Target, a DUF6388 family protein from Enterobacteriaceae: MKTRKQCFEDARQLFISSNQVFIENIQNDAKSIASILGITEDDFINEEVNKAFMKHLDTLPGNSTVRIIEMMAPDEATKKALLLEYYQEISSVLGIPFETYLKENHITL
Starting binder, a nanobody and the first baseline: EVQLVESGGGLVQTGDSLRLSCAASGSSLKILIAAWFRQAPGKQRELVARVMSDSSPAYADFAKVRFTISRDTAKQTVYLQMSSLRPEDTAVYYCAVLDFFGAYWGQGTQVTVSS

A model of the two together, with the target as the first chain:
Amino acid sequence: MKTRKQCFEDARQLFISSNQVFIENIQNDAKSIASILGITEDDFINEEVNKAFMKHLDTLPGNSTVRIIEMMAPDEATKKALLLEYYQEISSVLGIPFETYLKENHITL
Amino acid sequence: EVQLVESGGGLVQTGDSLRLSCAASGSSLKILIAAWFRQAPGKQRELVARVMSDSSPAYADFAKVRFTISRDTAKQTVYLQMSSLRPEDTAVYYCAVLDFFGAYWGQGTQVTVSS
């Protein structure tokens, strides 16, 4: 079954393919900047792409995790399973019962 | 992979203060939720404090006055400042975080408060 991490990586690849001029600029910058910083060109590129992608995620309406699951899950069954997993993790880290979290946030699975 | 390392626990006297730290290593992703839990011997794990990226901290009743959760987003580190410690605060304290990929829990740090 496709995972949340796989959904994230698919969204990242879509971001890359949709922003090729920006990516090319980063790749060109890496040729001179990476050696000055003492890192590889690939490390520089990955760091810059990750920063830009995270900034892009902050522009999405609503909860970006839910949004990425909705965009990248291959079917309704996978979407519901990934959302269930995510909401269970939220409730566990918040220290509240799962059913209480769903009720208070008006979530219907 | 994200690893959480708690530190700052130890043996202290009633009335003392401690600062617990939880460092998240191996992640470049934003921490969305951070929390501290504790578990005393023979008791269930209970929430101490939590903070979400976009909201004020929340505390269990026993912690509201004496404990403060904070975080340093640049260092990916979460703190629990504990003051006016009591013997009933004796427990293993656990850090928990949620990022996009999942929820992660630390191994715990022992806090022991003697009378």

Every structure here is modelled, and every verdict on binding is a prediction computed from such models, not a measurement. Residues are numbered sequentially along each chain, so binder numbers may differ from standard antibody schemes.

The site on the target is largely helical. Its greasy part includes F8, M54, L57, I68, I90, V93 and L94, and the chain continues into a loop at G95 and I96. Charged residues R4, K5, D58 and E89 lie among these, with polar S64 and T65 nearby. In the starting model, the binder's CDR1 residues L29 and I33 cover F8, M54, I90, V93 and L94. R50 and M52 in CDR2 lie against L94. In CDR3, L98 meets E89 and I90, while F100 and F101 sit on F8 and hydrogen-bond through their backbones to R4.

**Mutant 1: V97P + L98I**

V97P + L98I is far less likely to bind than the baseline, by the model. Both positions are in CDR3. V97 has only a marginal contact with the target's V93, whereas L98 rests on E89 and I90. The mutant's placement is too uncertain for its new contacts to be read, and the two replacements cannot be judged separately. The baseline is unchanged.

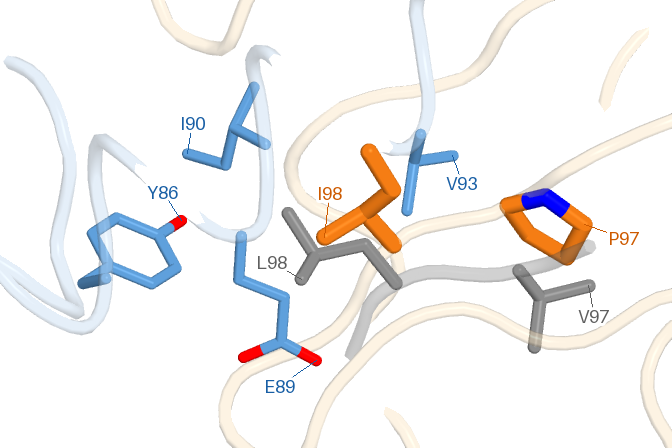
The replacements V97P and L98I are shown near target residues Y86, E89, I90 and V93, with the old side chains in gray, the new ones in orange and the target in blue. In every panel, a dashed line is a polar contact in that particular model; a bond that most other predictions lack is treated as absent in the text.

**Mutant 2: M52H + S55G**

With M52H + S55G, both in CDR2, predicted affinity falls. M52 lies against the target's L94, and H52 only grazes it. A likely reason is that histidine is more polar than methionine and suits a greasy neighbor less well. Position 55 has no steady contact before or after. Elsewhere L98 gains V93, but A35 and A96 lose it. The baseline stays.

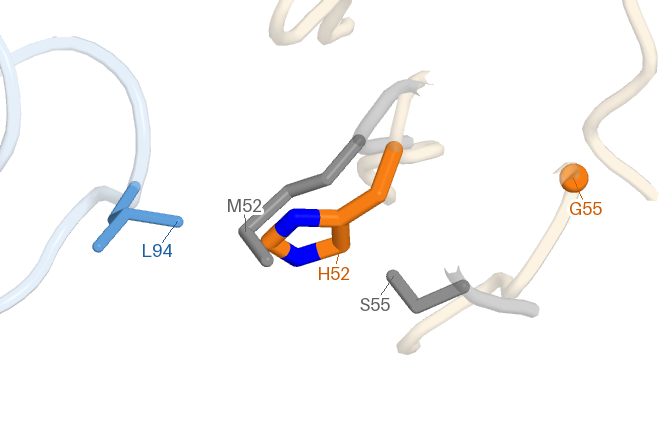
The replacements M52H and S55G are shown with target residue L94.

**Mutant 3: L32I + I33N + G102S**

L32I + I33N + G102S ranks far lower than the baseline. In CDR1, I33 is buried against I90, V93 and L94 of the target, while L32 only brushes T65 and Y86. G102, in CDR3, sits at the edge of R4 and E89. The mutant has no reliable placement. Polar asparagine in a greasy spot is a plausible cause, though the three replacements are not separated. None is kept.

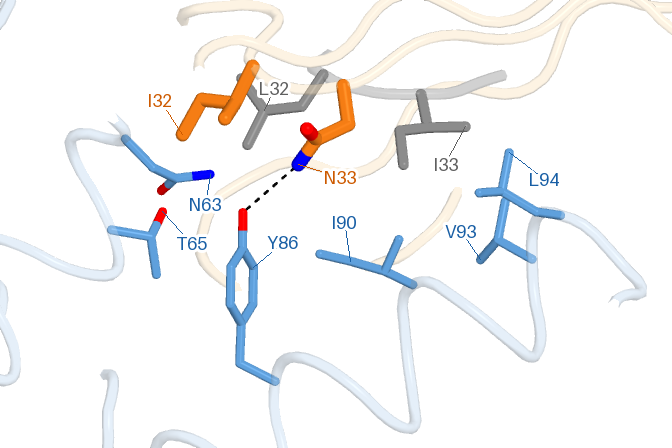
The replacements L32I and I33N are shown near target residues N63, T65, Y86, I90, V93 and L94.

**Mutant 4: S28T + K30R**

S28T + K30R, both in CDR1, is more likely to bind, by the model. K30 makes only slight contact with the target's M54 and D58; R30 lies along M54 and forms a salt bridge with D58. Position 28 loses a faint contact with N50. The opposite charges of R30 and D58 probably help, although S28T was not tested apart. Both replacements enter the baseline.

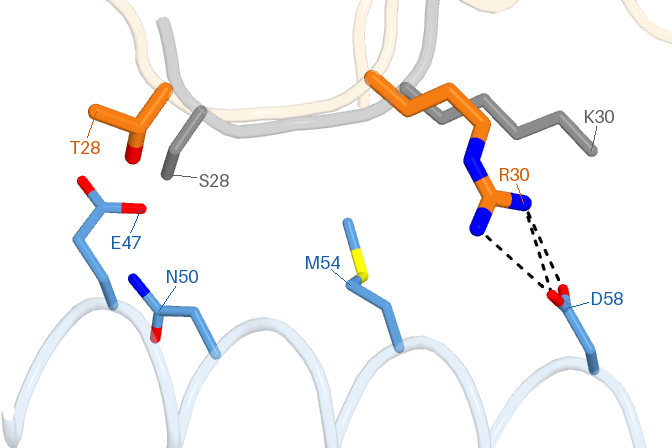
The replacements S28T and K30R are shown near target residues E47, N50, M54 and D58.

**Mutant 5: A103H**

A103H, a single replacement in CDR3, is expected to be a far weaker binder. A103 is a small residue set against the target's E89. With histidine there, the model no longer settles on a dependable arrangement. The larger side chain may simply lack room. The baseline keeps A103.

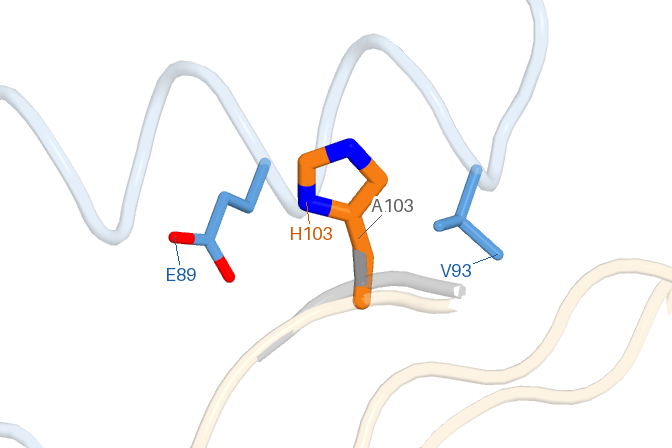
The replacement A103H is shown near target residues E89 and V93.

**Mutant 6: R30K + D99W + G102L**

R30K + D99W + G102L ranks far below the baseline. R30 gives up its place on M54 and its salt bridge with the target's D58. In CDR3, D99 has a slight contact with R4, and G102 touches R4 and E89 lightly. No trustworthy arrangement replaces these. Two bulky side chains arriving in CDR3 may crowd the interface, but the shares of the three replacements are unknown. The baseline is unaltered.

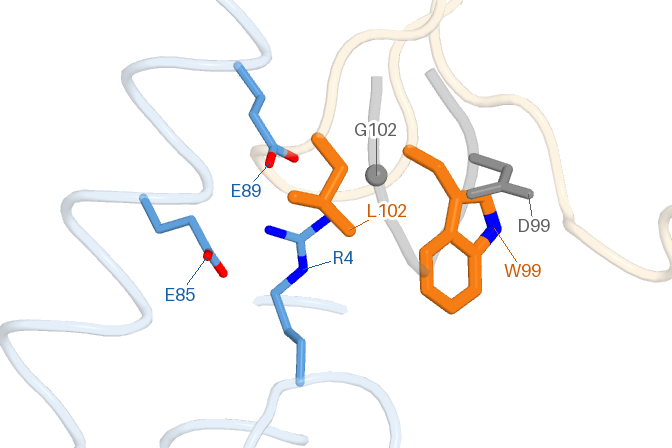
The replacements D99W and G102L, laid onto the earlier design's pose, are shown near target residues R4, E85 and E89.

**Mutant 7: T28S + L29G + R30A**

For T28S + L29G + R30A, all in CDR1, predicted affinity falls steeply. L29 covers the target's F8 and M54, and R30 holds M54 and D58; T28 has no steady contact. Glycine and alanine remove most of that greasy surface and the charge, which probably explains the lost placement, though not which replacement matters most. The baseline carries on as before.

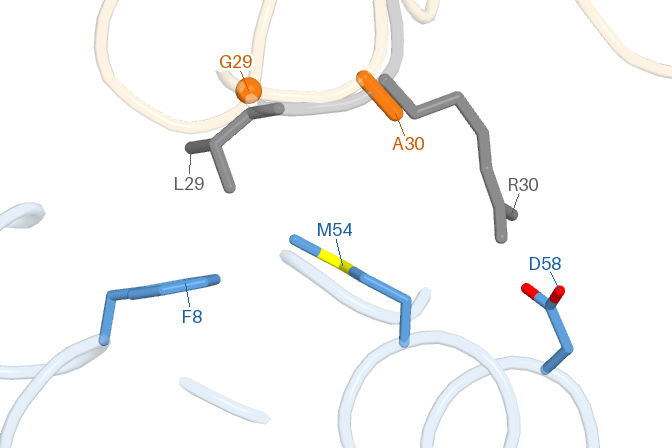
The replacements L29G and R30A are shown near target residues F8, M54 and D58.

**Mutant 8: A35S**

A35S, alone in CDR1, ranks higher than the baseline. A35 already lies against the target's V93. S35 keeps that contact, and its side chain adds a hydrogen bond to the backbone of V93. L47, in the framework, also comes to rest on L94. The added polar group, at little cost in size, is the likely source of the gain. S35 joins the baseline.

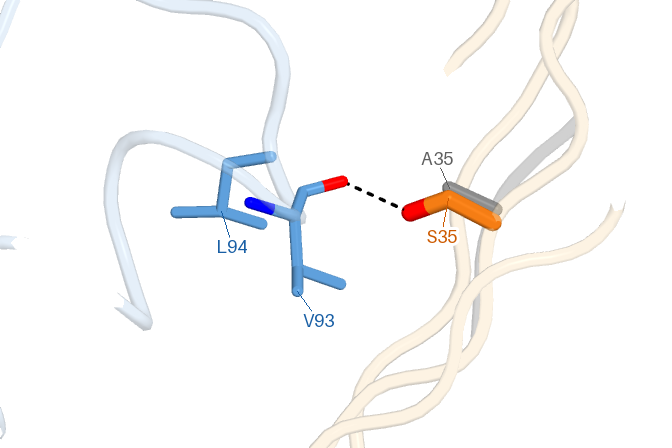
The replacement A35S is shown with target residues V93 and L94.

**Mutant 9: S55G + P57T**

S55G + P57T, both in CDR2, leaves predicted affinity about level. Neither position has a steady contact with the target in either model, which fits the small effect. The contact between L47 and the target's L94 disappears, apparently without much consequence. The baseline does not change.

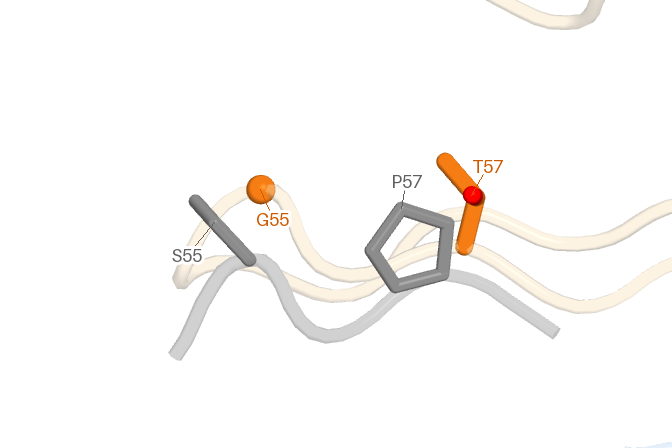
The replacements S55G and P57T are shown, with no target residue close enough to be drawn.

**Mutant 10: S55G + V97I**

S55G + V97I is less likely to bind, by the model. Position 55 in CDR2 stays clear of the target, and position 97 in CDR3 touches V93 only lightly with either side chain. The visible loss is elsewhere: L29 no longer reaches the target's F8. Why this pair should cause that is not evident from the contacts. Neither replacement is adopted.

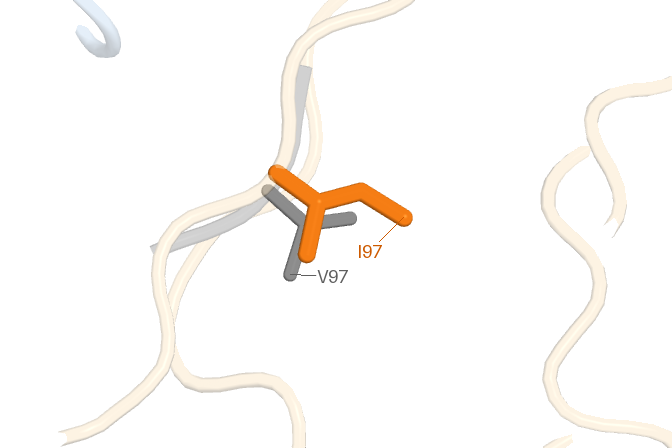
The replacement V97I is shown, with no target residue close enough to be drawn.

**Mutant 11: V97I**

V97I by itself ranks about equal to the baseline. I97 grazes the target's V93 just as V97 does, and the two side chains are similarly greasy, so a small effect is unsurprising. L47 loses L94 again. V97 remains in the baseline.

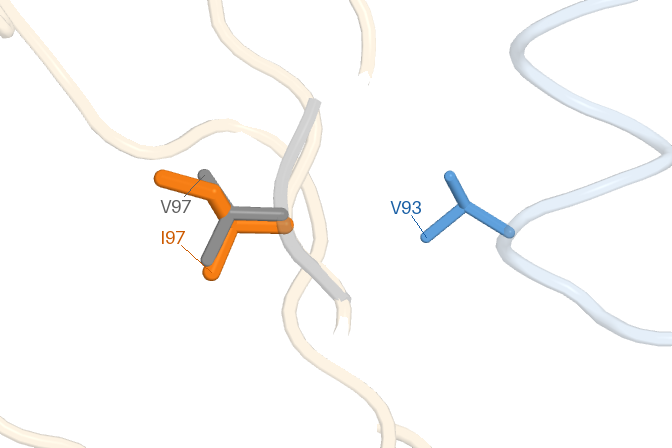
The replacement V97I is shown with target residue V93.

**Mutant 12: L32I + F100Y + F101R**

L32I + F100Y + F101R is expected to be a far weaker binder. In CDR3, F100 spans F8, M54, S64 and T65 of the target, with a backbone hydrogen bond to R4. Y100 keeps F8 and M54 and adds L57, but loses the rest; the backbone bond to R4 now comes from R101. F101 had covered K5 and F8, and a positive arginine is probably a poor match beside K5. I32 retains only a light touch on Y86. The replacements remain unseparated, and the baseline stands.

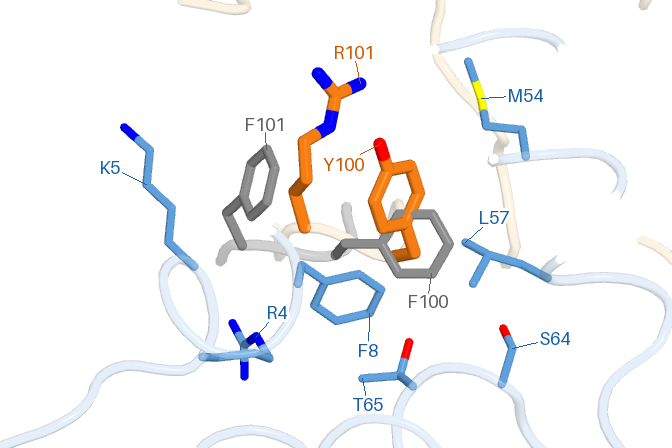
The replacements F100Y and F101R are shown near target residues R4, K5, F8, M54, L57, S64 and T65.

**Mutant 13: A34G + V97I**

A34G + V97I makes little difference to predicted affinity. Position 34, in CDR1, has no steady contact with the target as alanine or glycine, and I97 touches V93 as lightly as V97 did. With no contact gained or lost, the level result is easy to accept. The baseline keeps A34 and V97.

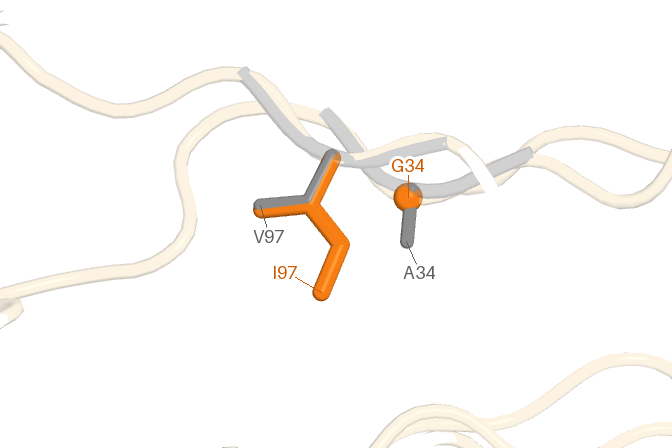
The replacements A34G and V97I are shown, with no target residue close enough to be drawn.

**Mutant 14: F100P + F101W**

F100P + F101W, side by side in CDR3, ranks far lower. P100 holds on to the target's F8 but loses M54 and S64, and its backbone hydrogen bond moves from R4 to T65. W101 stays on F8 and drops K5. L98 gains Y86, yet L29 loses F8. Proline's smaller, non-aromatic side chain probably covers the greasy patch less well, though W101 may share the blame. The baseline keeps both phenylalanines.

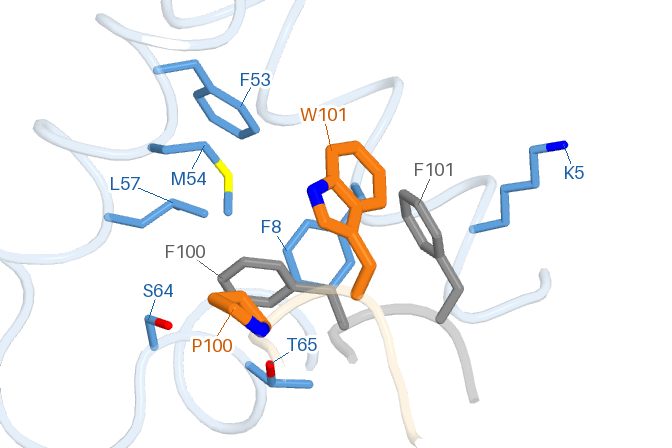
The replacements F100P and F101W are shown near target residues K5, F8, F53, M54, L57, S64 and T65.

**Mutant 15: A34G + M52E + S55G**

A34G + M52E + S55G is expected to be a stronger binder than the baseline. The contacts do not explain why: E52 only skims the target's L94, where M52 had lain against it, and L47 leaves L94 too. Positions 34 and 55 still have no steady contact. L98 does gain Y86. No single replacement can be credited, and all three are carried forward.

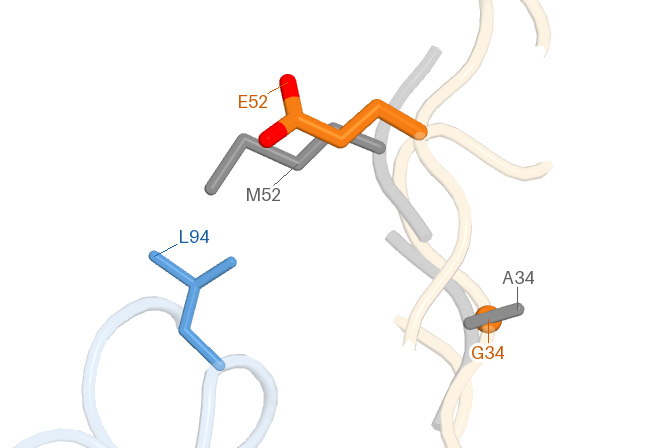
The replacements A34G and M52E are shown with target residue L94.

**Mutant 16: G34A + S35A**

G34A + S35A, in CDR1, lowers predicted affinity. A35 loses the side-chain hydrogen bond to the backbone of the target's V93 and is left with a faint contact there. A103 also loses its backbone hydrogen bond to E89. The missing polar group at 35 is a likely cause, but A34 changed with it. G34 and S35 stay in the baseline.

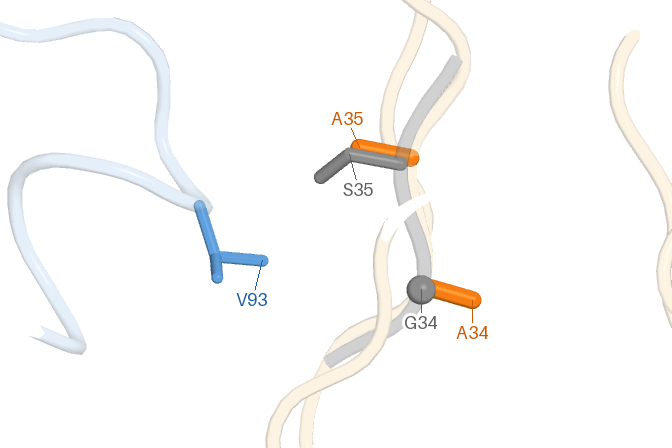
The replacements G34A and S35A are shown with target residue V93.

**Mutant 17: L32N + R50Y + A96H**

L32N + R50Y + A96H is far less likely to bind, by the model. The whole binder shifts on the target. N32 gains N63, S64 and T65, and Y50 reaches I96, Y101, E104 and N105. But R50's side-chain hydrogen bond to the backbone of L94 is gone, L29 leaves F8 and M54, and I33 leaves V93. H96 still meets V93. The new polar contacts apparently do not repay the lost greasy ones. The baseline holds.

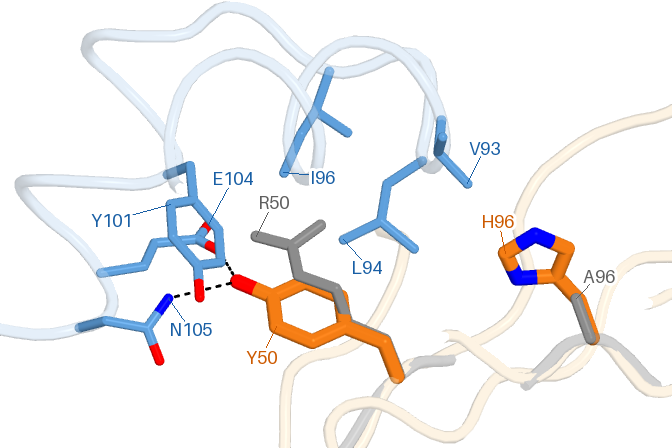
The replacements R50Y and A96H are shown near target residues V93, L94, I96, Y101, E104 and N105, with the old binder laid onto the new pose.

**Mutant 18: F100I**

F100I, a lone replacement in CDR3, ranks far below the baseline. F100 now covers F8, M54, L57, S64, T65 and I68 of the target, with its backbone bonded to R4. I100 keeps only F8 and M54, and its backbone bonds to T65 instead. L29 and I33 lose contacts as well. Isoleucine is greasy but smaller and not aromatic, so it probably fills the site less fully. F100 stays.

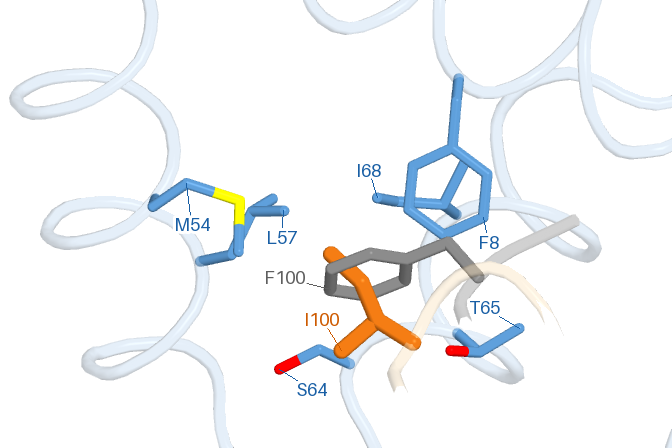
The replacement F100I is shown near target residues F8, M54, L57, S64, T65 and I68.

**Mutant 19: R30L**

With R30L alone, in CDR1, predicted affinity falls. The salt bridge to the target's D58 goes, and L30 merely skims M54. Leucine carries no charge to pair with D58, which is the likely reason. R30 is retained.

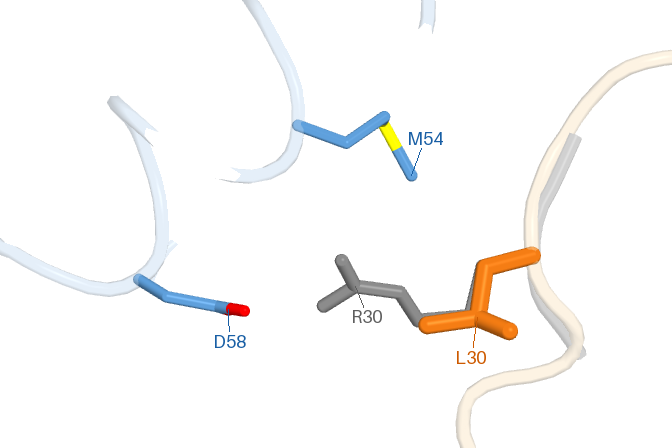
The replacement R30L is shown with target residues M54 and D58.

**The final design**

The overall best is the baseline set by A34G + M52E + S55G, which also carries S28T, K30R and A35S. It is predicted to bind far better than the starting binder.

Final binder: EVQLVESGGGLVQTGDSLRLSCAASGSTLRILIGSWFRQAPGKQRELVARVESDGSPAYADFAKVRFTISRDTAKQTVYLQMSSLRPEDTAVYYCAVLDFFGAYWGQGTQVTVSS

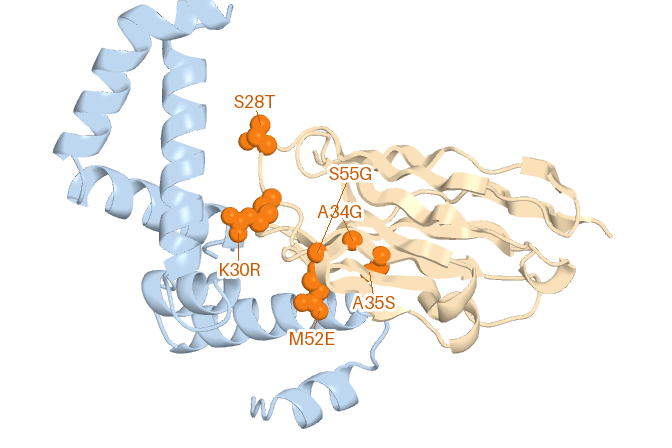
The whole final complex is shown with the target in pale blue, the binder in pale orange, and the side chains that differ from the start as orange spheres.

**What this target wants from a binder**

The predictions favor a large aromatic residue at 100, set over F8, M54, L57 and I68. Phenylalanine is the best tried: isoleucine alone ranks far lower, as do the mutants containing tyrosine or proline. F101, on K5 and F8, is worth keeping, though its replacements were tested only alongside changes at 100.

In CDR1, greasy L29 and I33 cover F8, M54, I90, V93 and L94. Mutants with glycine at 29 or asparagine at 33 do far worse, but always in company. Position 30 favors arginine, which can pair with D58; losing it to leucine alone is costly. Position 35 favors a small side chain that can hydrogen-bond, since serine alone improves on alanine.

R50 appears useful for its bond to the backbone of L94, and L98 for its greasy contacts along Y86, E89, I90 and V93, though neither was tested in isolation. Position 103 should stay small, as histidine alone is strongly disfavored.

Some positions are more forgiving or less clear. V97 tolerates isoleucine when changed alone. At 52, glutamate appears in a better mutant and histidine in a worse one, each with other replacements, so its role is open. S55G likewise appears in better, level and worse mutants. What the predictions advise against is trimming the greasy contacts, removing the charge at 30, or adding bulk at 103.